The target is a fibronectin type III-like domain-containing protein from an uncultured Acetatifactor species.

Target, whose residues carry no prefix: YTSFSYSDLKIQGDGIAAPAVEKGAAVKVSFTVTNTGSCFGEETAQLYLRDLVSSTVKPGKELAGFKKVALHPGESRRVEFAVGSRQLRTLNRNLQWHVEPGGFRVMVGDNAADILLTGEFMLQA

Starting antibody Fv, with heavy (H:) and light (L:) chains each numbered sequentially: VH: EVQLVESGGGLVQPDGSLRLSCAVSGYTISDNDLFNWIRQTPGKGLEWVASVYGKGGTSYNPSVKGRITISRDGSKNTFYLQMNSLRAEDTAVYYCAKMYFGDGKRYLDVWGQGTLVTVSS VL: DIQLTQSPSSLSASVGDRVTITCRASKSLDNTDPHRLNWYQQKPGRAPKLLIYAASNLESGVPSRFSGSGSGTHFTLTISSLQPEDFATYYCQQGGLFSSTFGQGTKVEIK

Every structure and binding change here is a computed prediction rather than a measurement.

## Round 1

Is the variant with H:G57→K, H:G104→N and L:T32→V a poorer binder than the starting design?

Prediction: No, a better one, and it becomes the incumbent. In CDR-H2, glycine only grazed V53; lysine lies against it, forms a salt bridge with E100 and hydrogen-bonds to the P101 backbone. In CDR-H3, H:N104 keeps its backbone bond to D14 and adds a bond to the I11 backbone. L:V32 loses a faint touch on T118. The new polar contacts plausibly explain the gain.

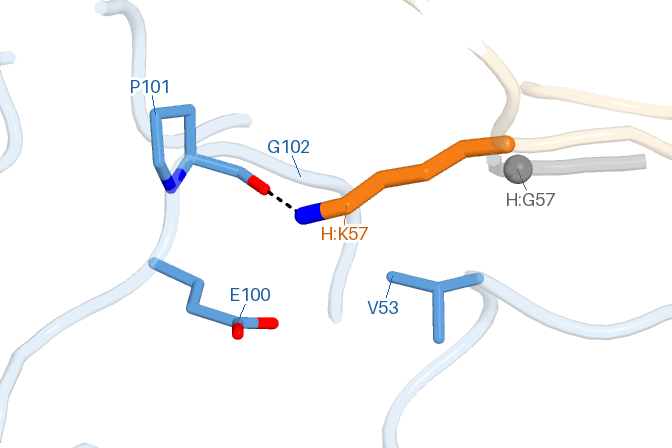
H:G57→K near V53, E100 and P101, with the old side chain gray, the new one orange and target residues blue. Each close-up shows one of several predicted models, with close polar atoms joined by dashes; some don't hold up in repeat predictions, and the text doesn't count them.

## Round 2

What do H:N32→D, H:Y60→R and H:R106→D do to affinity?

Prediction: They reduce it sharply. H:R106 in CDR-H3 formed salt bridges with D14 and E120; aspartate loses both and puts negative charge beside E120, the likeliest cause. H:D32 in CDR-H1 preserves the contacts with Q124 and A125, and H:60 stays clear of the target.

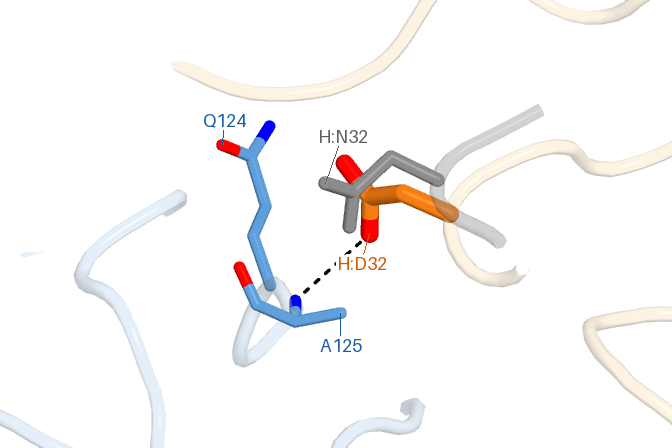
H:N32→D with Q124 and A125.

## Round 3

Would H:Y53→F, H:S59→T and H:N104→L hurt binding?

Prediction: No, likely no real effect, so the incumbent stays. In CDR-H2, H:F53 covers P101, G102 and M122 as tyrosine did, and H:T59 brushes L52. H:L104 trades the I11 bond for packing against D14, while H:D103 loses a backbone bond to D14.

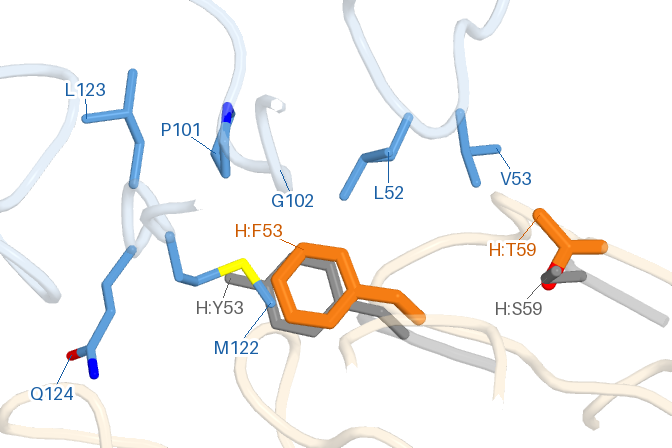
H:Y53→F and H:S59→T near L52, P101, G102 and M122.

## Round 4

Does the variant with H:T58→N, L:G96→Y and L:L97→Y bind less well than the incumbent?

Prediction: No, about equally, and it is not adopted. In CDR-L3, L:Y96 rests against E120, which glycine hardly reached. L:Y97 shifts its packing from E120 and M122 to L52 but keeps the backbone bond to E120. H:58 still only skims V53. Gains and losses may cancel.

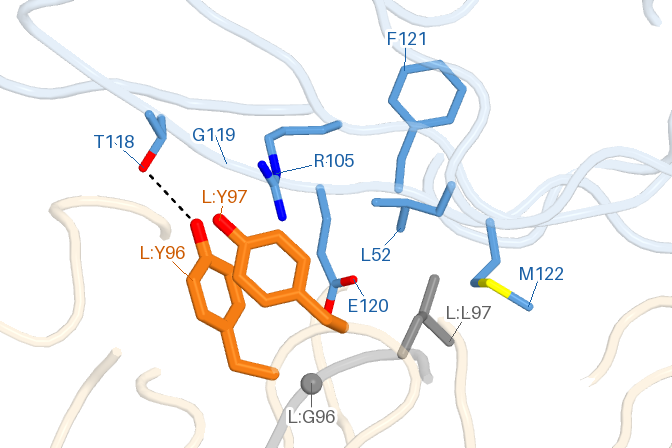
L:L97→Y and L:G96→Y near L52, E120 and M122.

## Round 5

What happens to affinity with H:L34→P, H:T58→S and L:L97→I?

Prediction: It falls. L:I97 touches L52 and M122 but loses both packing and the backbone bond at E120. H:S58 remains marginal. H:P34 makes no contact, yet proline could reshape CDR-H1. H:Y53 and H:K57 also lose their hold on P101, and new contacts elsewhere apparently fail to compensate.

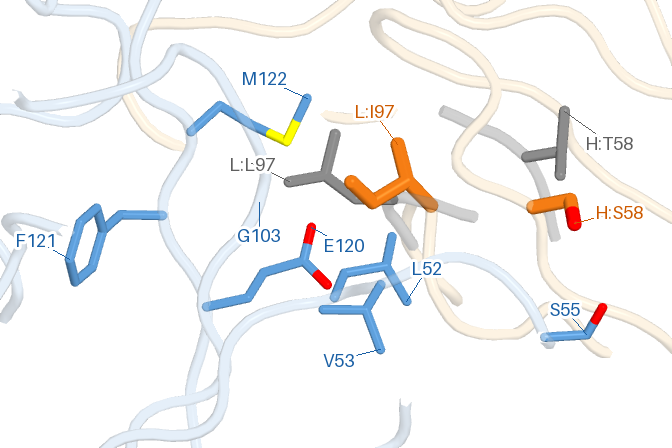
L:L97→I and H:T58→S near L52, V53, E120 and M122.

## Round 6

Would H:Y53→I, H:K57→R and H:S59→F weaken the grip?

Prediction: Yes, they should. H:I53 gives up the ring's contact with P101 and G102 and scarcely reaches M122, suggesting that this patch prefers a flat aromatic. H:R57 retains V53 and P101 but pairs with D51 instead of E100. New packing from H:F59 against L52 and V53 does not rescue the variant.

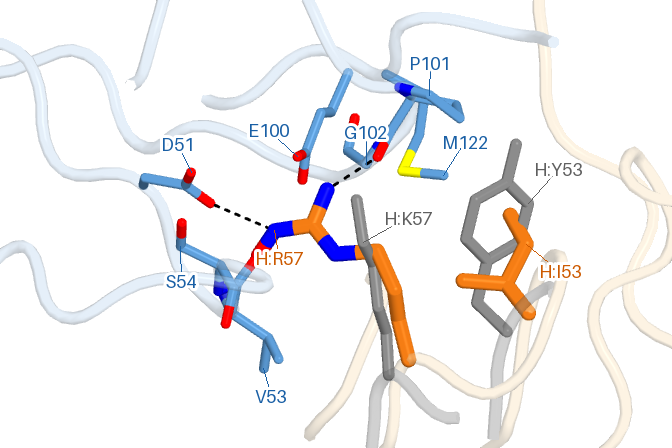
H:K57→R and H:Y53→I near D51, E100, P101 and M122.

## Round 7

Is the variant with H:K57→G, H:Y60→W and H:D103→S a poorer binder?

Prediction: Yes, much poorer. Glycine surrenders the E100 salt bridge, the P101 bond and most contact with V53. In CDR-H3, H:S103 loses its bonds to D14, and H:N104 lets go of I11 and D14. H:W60 stays off the target. Two anchors probably fail together.

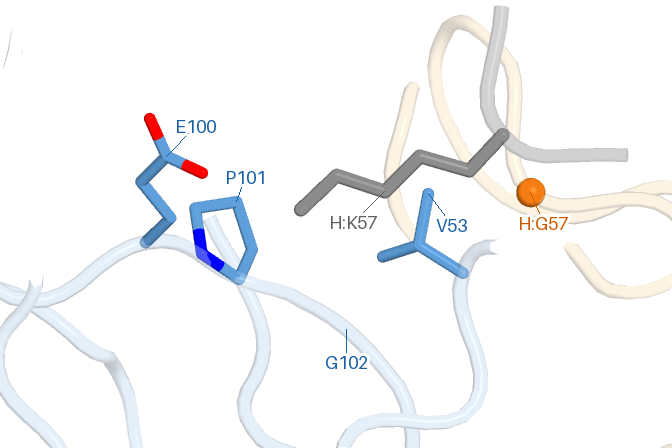
H:K57→G with V53, E100 and P101.

## Round 8

How do H:D31→T, L:L97→R and L:F98→Q affect affinity?

Prediction: They lower it. L:R97 keeps M122 but loses E120, despite their opposite charges. L:Q98 exchanges packing against L52 for a hydrogen bond to R105. H:31 only grazes A125 either way. This part of CDR-L3 seems better suited to nonpolar side chains.

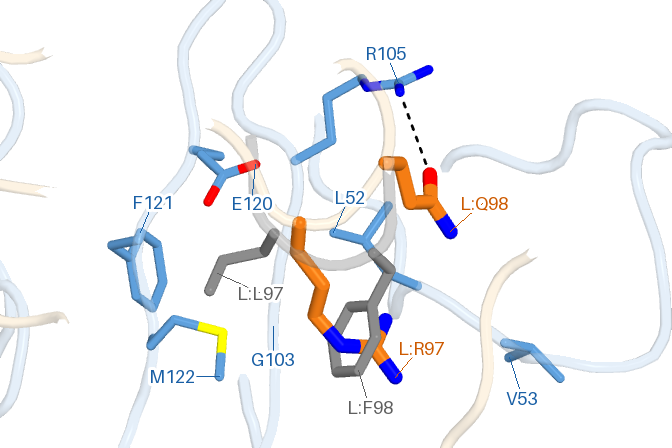
L:L97→R and L:F98→Q near L52, R105, E120 and M122.

## Round 9

Would H:S59→G and H:R106→Y hurt binding?

Prediction: Yes, they are expected to. H:Y106 hydrogen-bonds to D14 and the E120 backbone, but a neutral ring cannot replace two salt bridges. With round 2, this suggests that the acidic pair wants a positive partner. H:59 makes no contact before or after, though glycine might loosen CDR-H2.

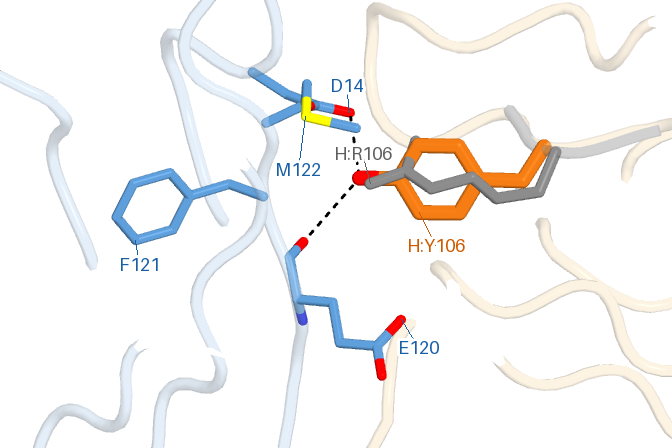
H:R106→Y with D14 and E120.

## Round 10

Does the variant with H:N32→W, L:V32→W and L:L97→K bind less well?

Prediction: Yes, far less well. The complex cannot be modelled reliably, so there are no new contacts to explain the loss. H:N32 had held Q124 and A125, L:L97 had held E120 and M122, and L:V32 had no stable partner. Excess bulk or misplaced charge is only a guess.

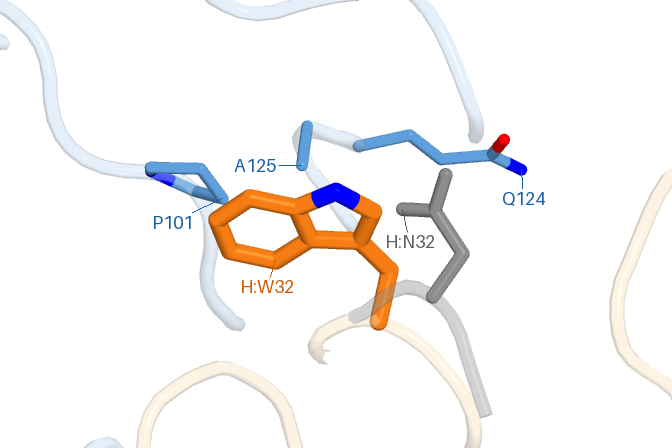
H:N32→W near Q124 and A125, with the variant laid onto the earlier design's pose.

## Round 11

What do H:Y53→F, H:K57→Y and L:V32→T do to affinity?

Prediction: They reduce it. H:F53 preserves the ring's contacts, and L:T32 just brushes T118 and G119. H:Y57 still lies against V53, but offers E100 only a hydrogen bond and loses P101. Every variant replacing this lysine has fared worse, which points to the value of its E100 salt bridge.

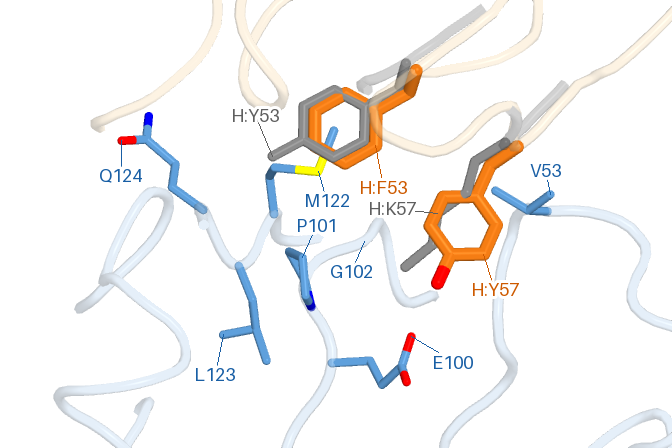
H:Y53→F and H:K57→Y near V53, E100, P101 and M122.

## Round 12

Would H:L34→T, L:R36→G and L:G96→A harm binding?

Prediction: Yes, they should. L:R36 in CDR-L1 supplied another salt bridge to E120, and its removal is the likeliest cause. H:T34 and L:A96 only skim M122 and E120, respectively. Elsewhere, contacts with P101, D14 and E120 also drop away.

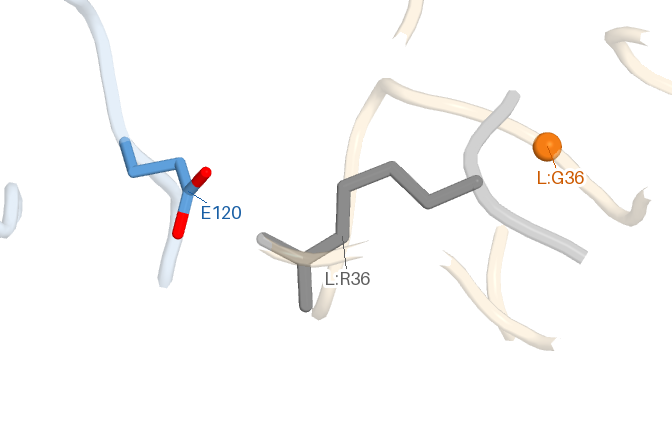
L:R36→G with E120.

## Round 13

Is the variant with H:Y53→F and L:D30→N a poorer binder than the incumbent?

Prediction: No, a better one, and both mutations carry forward. The contacts do not explain why: H:F53 covers the same P101, G102 and M122, and L:30 in CDR-L1 has no stable partner either way. Removing negative charge near an acidic surface might help, but neither mutation is tested alone.

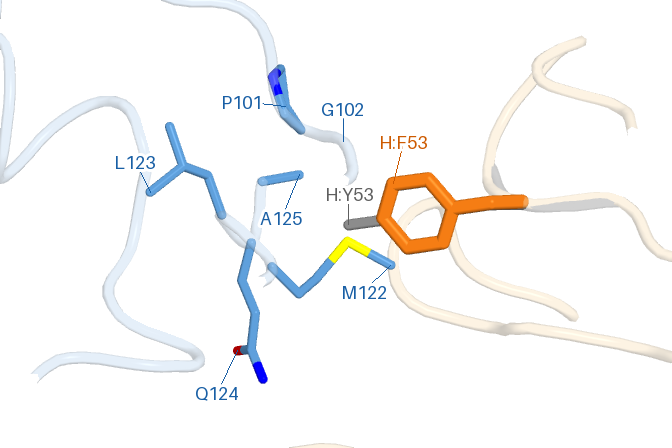
H:Y53→F with P101, G102 and M122.

## Round 14

How does affinity respond to H:D103→N and L:D33→L?

Prediction: It drops, although the contacts suggest otherwise. H:N103 keeps the bonds to D14. L:D33 in CDR-L1 only grazed G119 and E120, whereas leucine meets L9 and makes backbone bonds with T118 and E120. Extra contacts do not guarantee a better design.

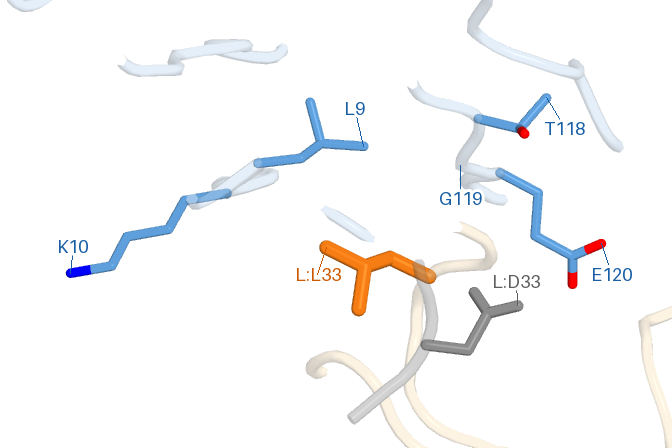
L:D33→L near L9, T118 and E120.

## Round 15

Would H:T58→A, H:F101→Y and L:P34→R hurt binding?

Prediction: No, they should help, and this variant becomes the incumbent. In CDR-H3, H:Y101 keeps the ring against M122 and Q124 and adds a hydrogen bond to Q124, plausibly through its hydroxyl. H:A58 still skims V53. L:R34 makes no contact, but losing proline may let CDR-L1 resettle: L:N30 now bonds to the T118 backbone and L:V32 meets L9. The credit cannot be divided.

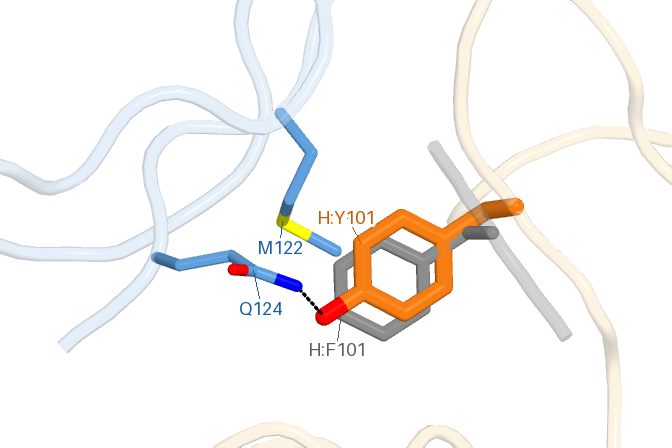
H:F101→Y with M122 and Q124.

## What the target wants

The best design overall combines rounds 1, 13 and 15, and is predicted to bind far better than the start, with a confidently modelled interface.

Final sequence: VH: EVQLVESGGGLVQPDGSLRLSCAVSGYTISDNDLFNWIRQTPGKGLEWVASVFGKGKASYNPSVKGRITISRDGSKNTFYLQMNSLRAEDTAVYYCAKMYYGDNKRYLDVWGQGTLVTVSS VL: DIQLTQSPSSLSASVGDRVTITCRASKSLNNVDRHRLNWYQQKPGRAPKLLIYAASNLESGVPSRFSGSGSGTHFTLTISSLQPEDFATYYCQQGGLFSSTFGQGTKVEIK

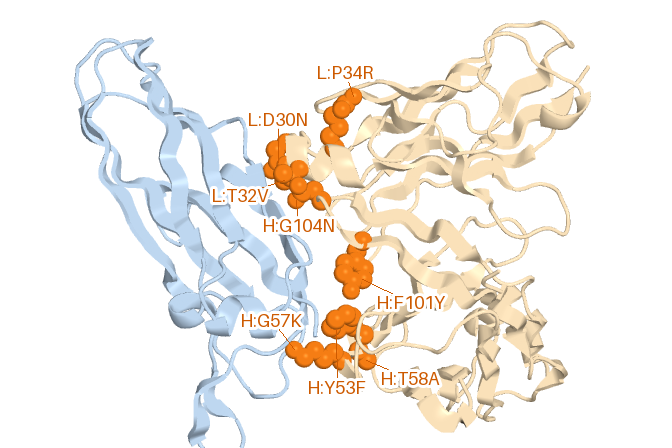
The final complex, with the target pale blue, the binder pale orange and side chains that differ from the start as orange spheres.

The predictions favor positive charge facing the target's acids: lysine at H:57 for E100, arginine at H:106 for D14 and E120, and arginine at L:36 beside E120. Around M122 they favor aromatic and nonpolar side chains: phenylalanine at H:53 over P101 and G102, tyrosine at H:101 reaching Q124, and leucine at L:97 with its backbone bonded to E120. Phenylalanine at L:98 covers L52. At the edges, the favored design uses small polar residues, with H:D103 and H:N104 holding D14 and I11, and H:N32 holding A125.

The predictions argue against neutralizing or reversing those positive charges, removing the ring at H:53, or putting charged or strongly polar side chains at L:97 and L:98. Because mutations always come in groups, each preference remains an inference.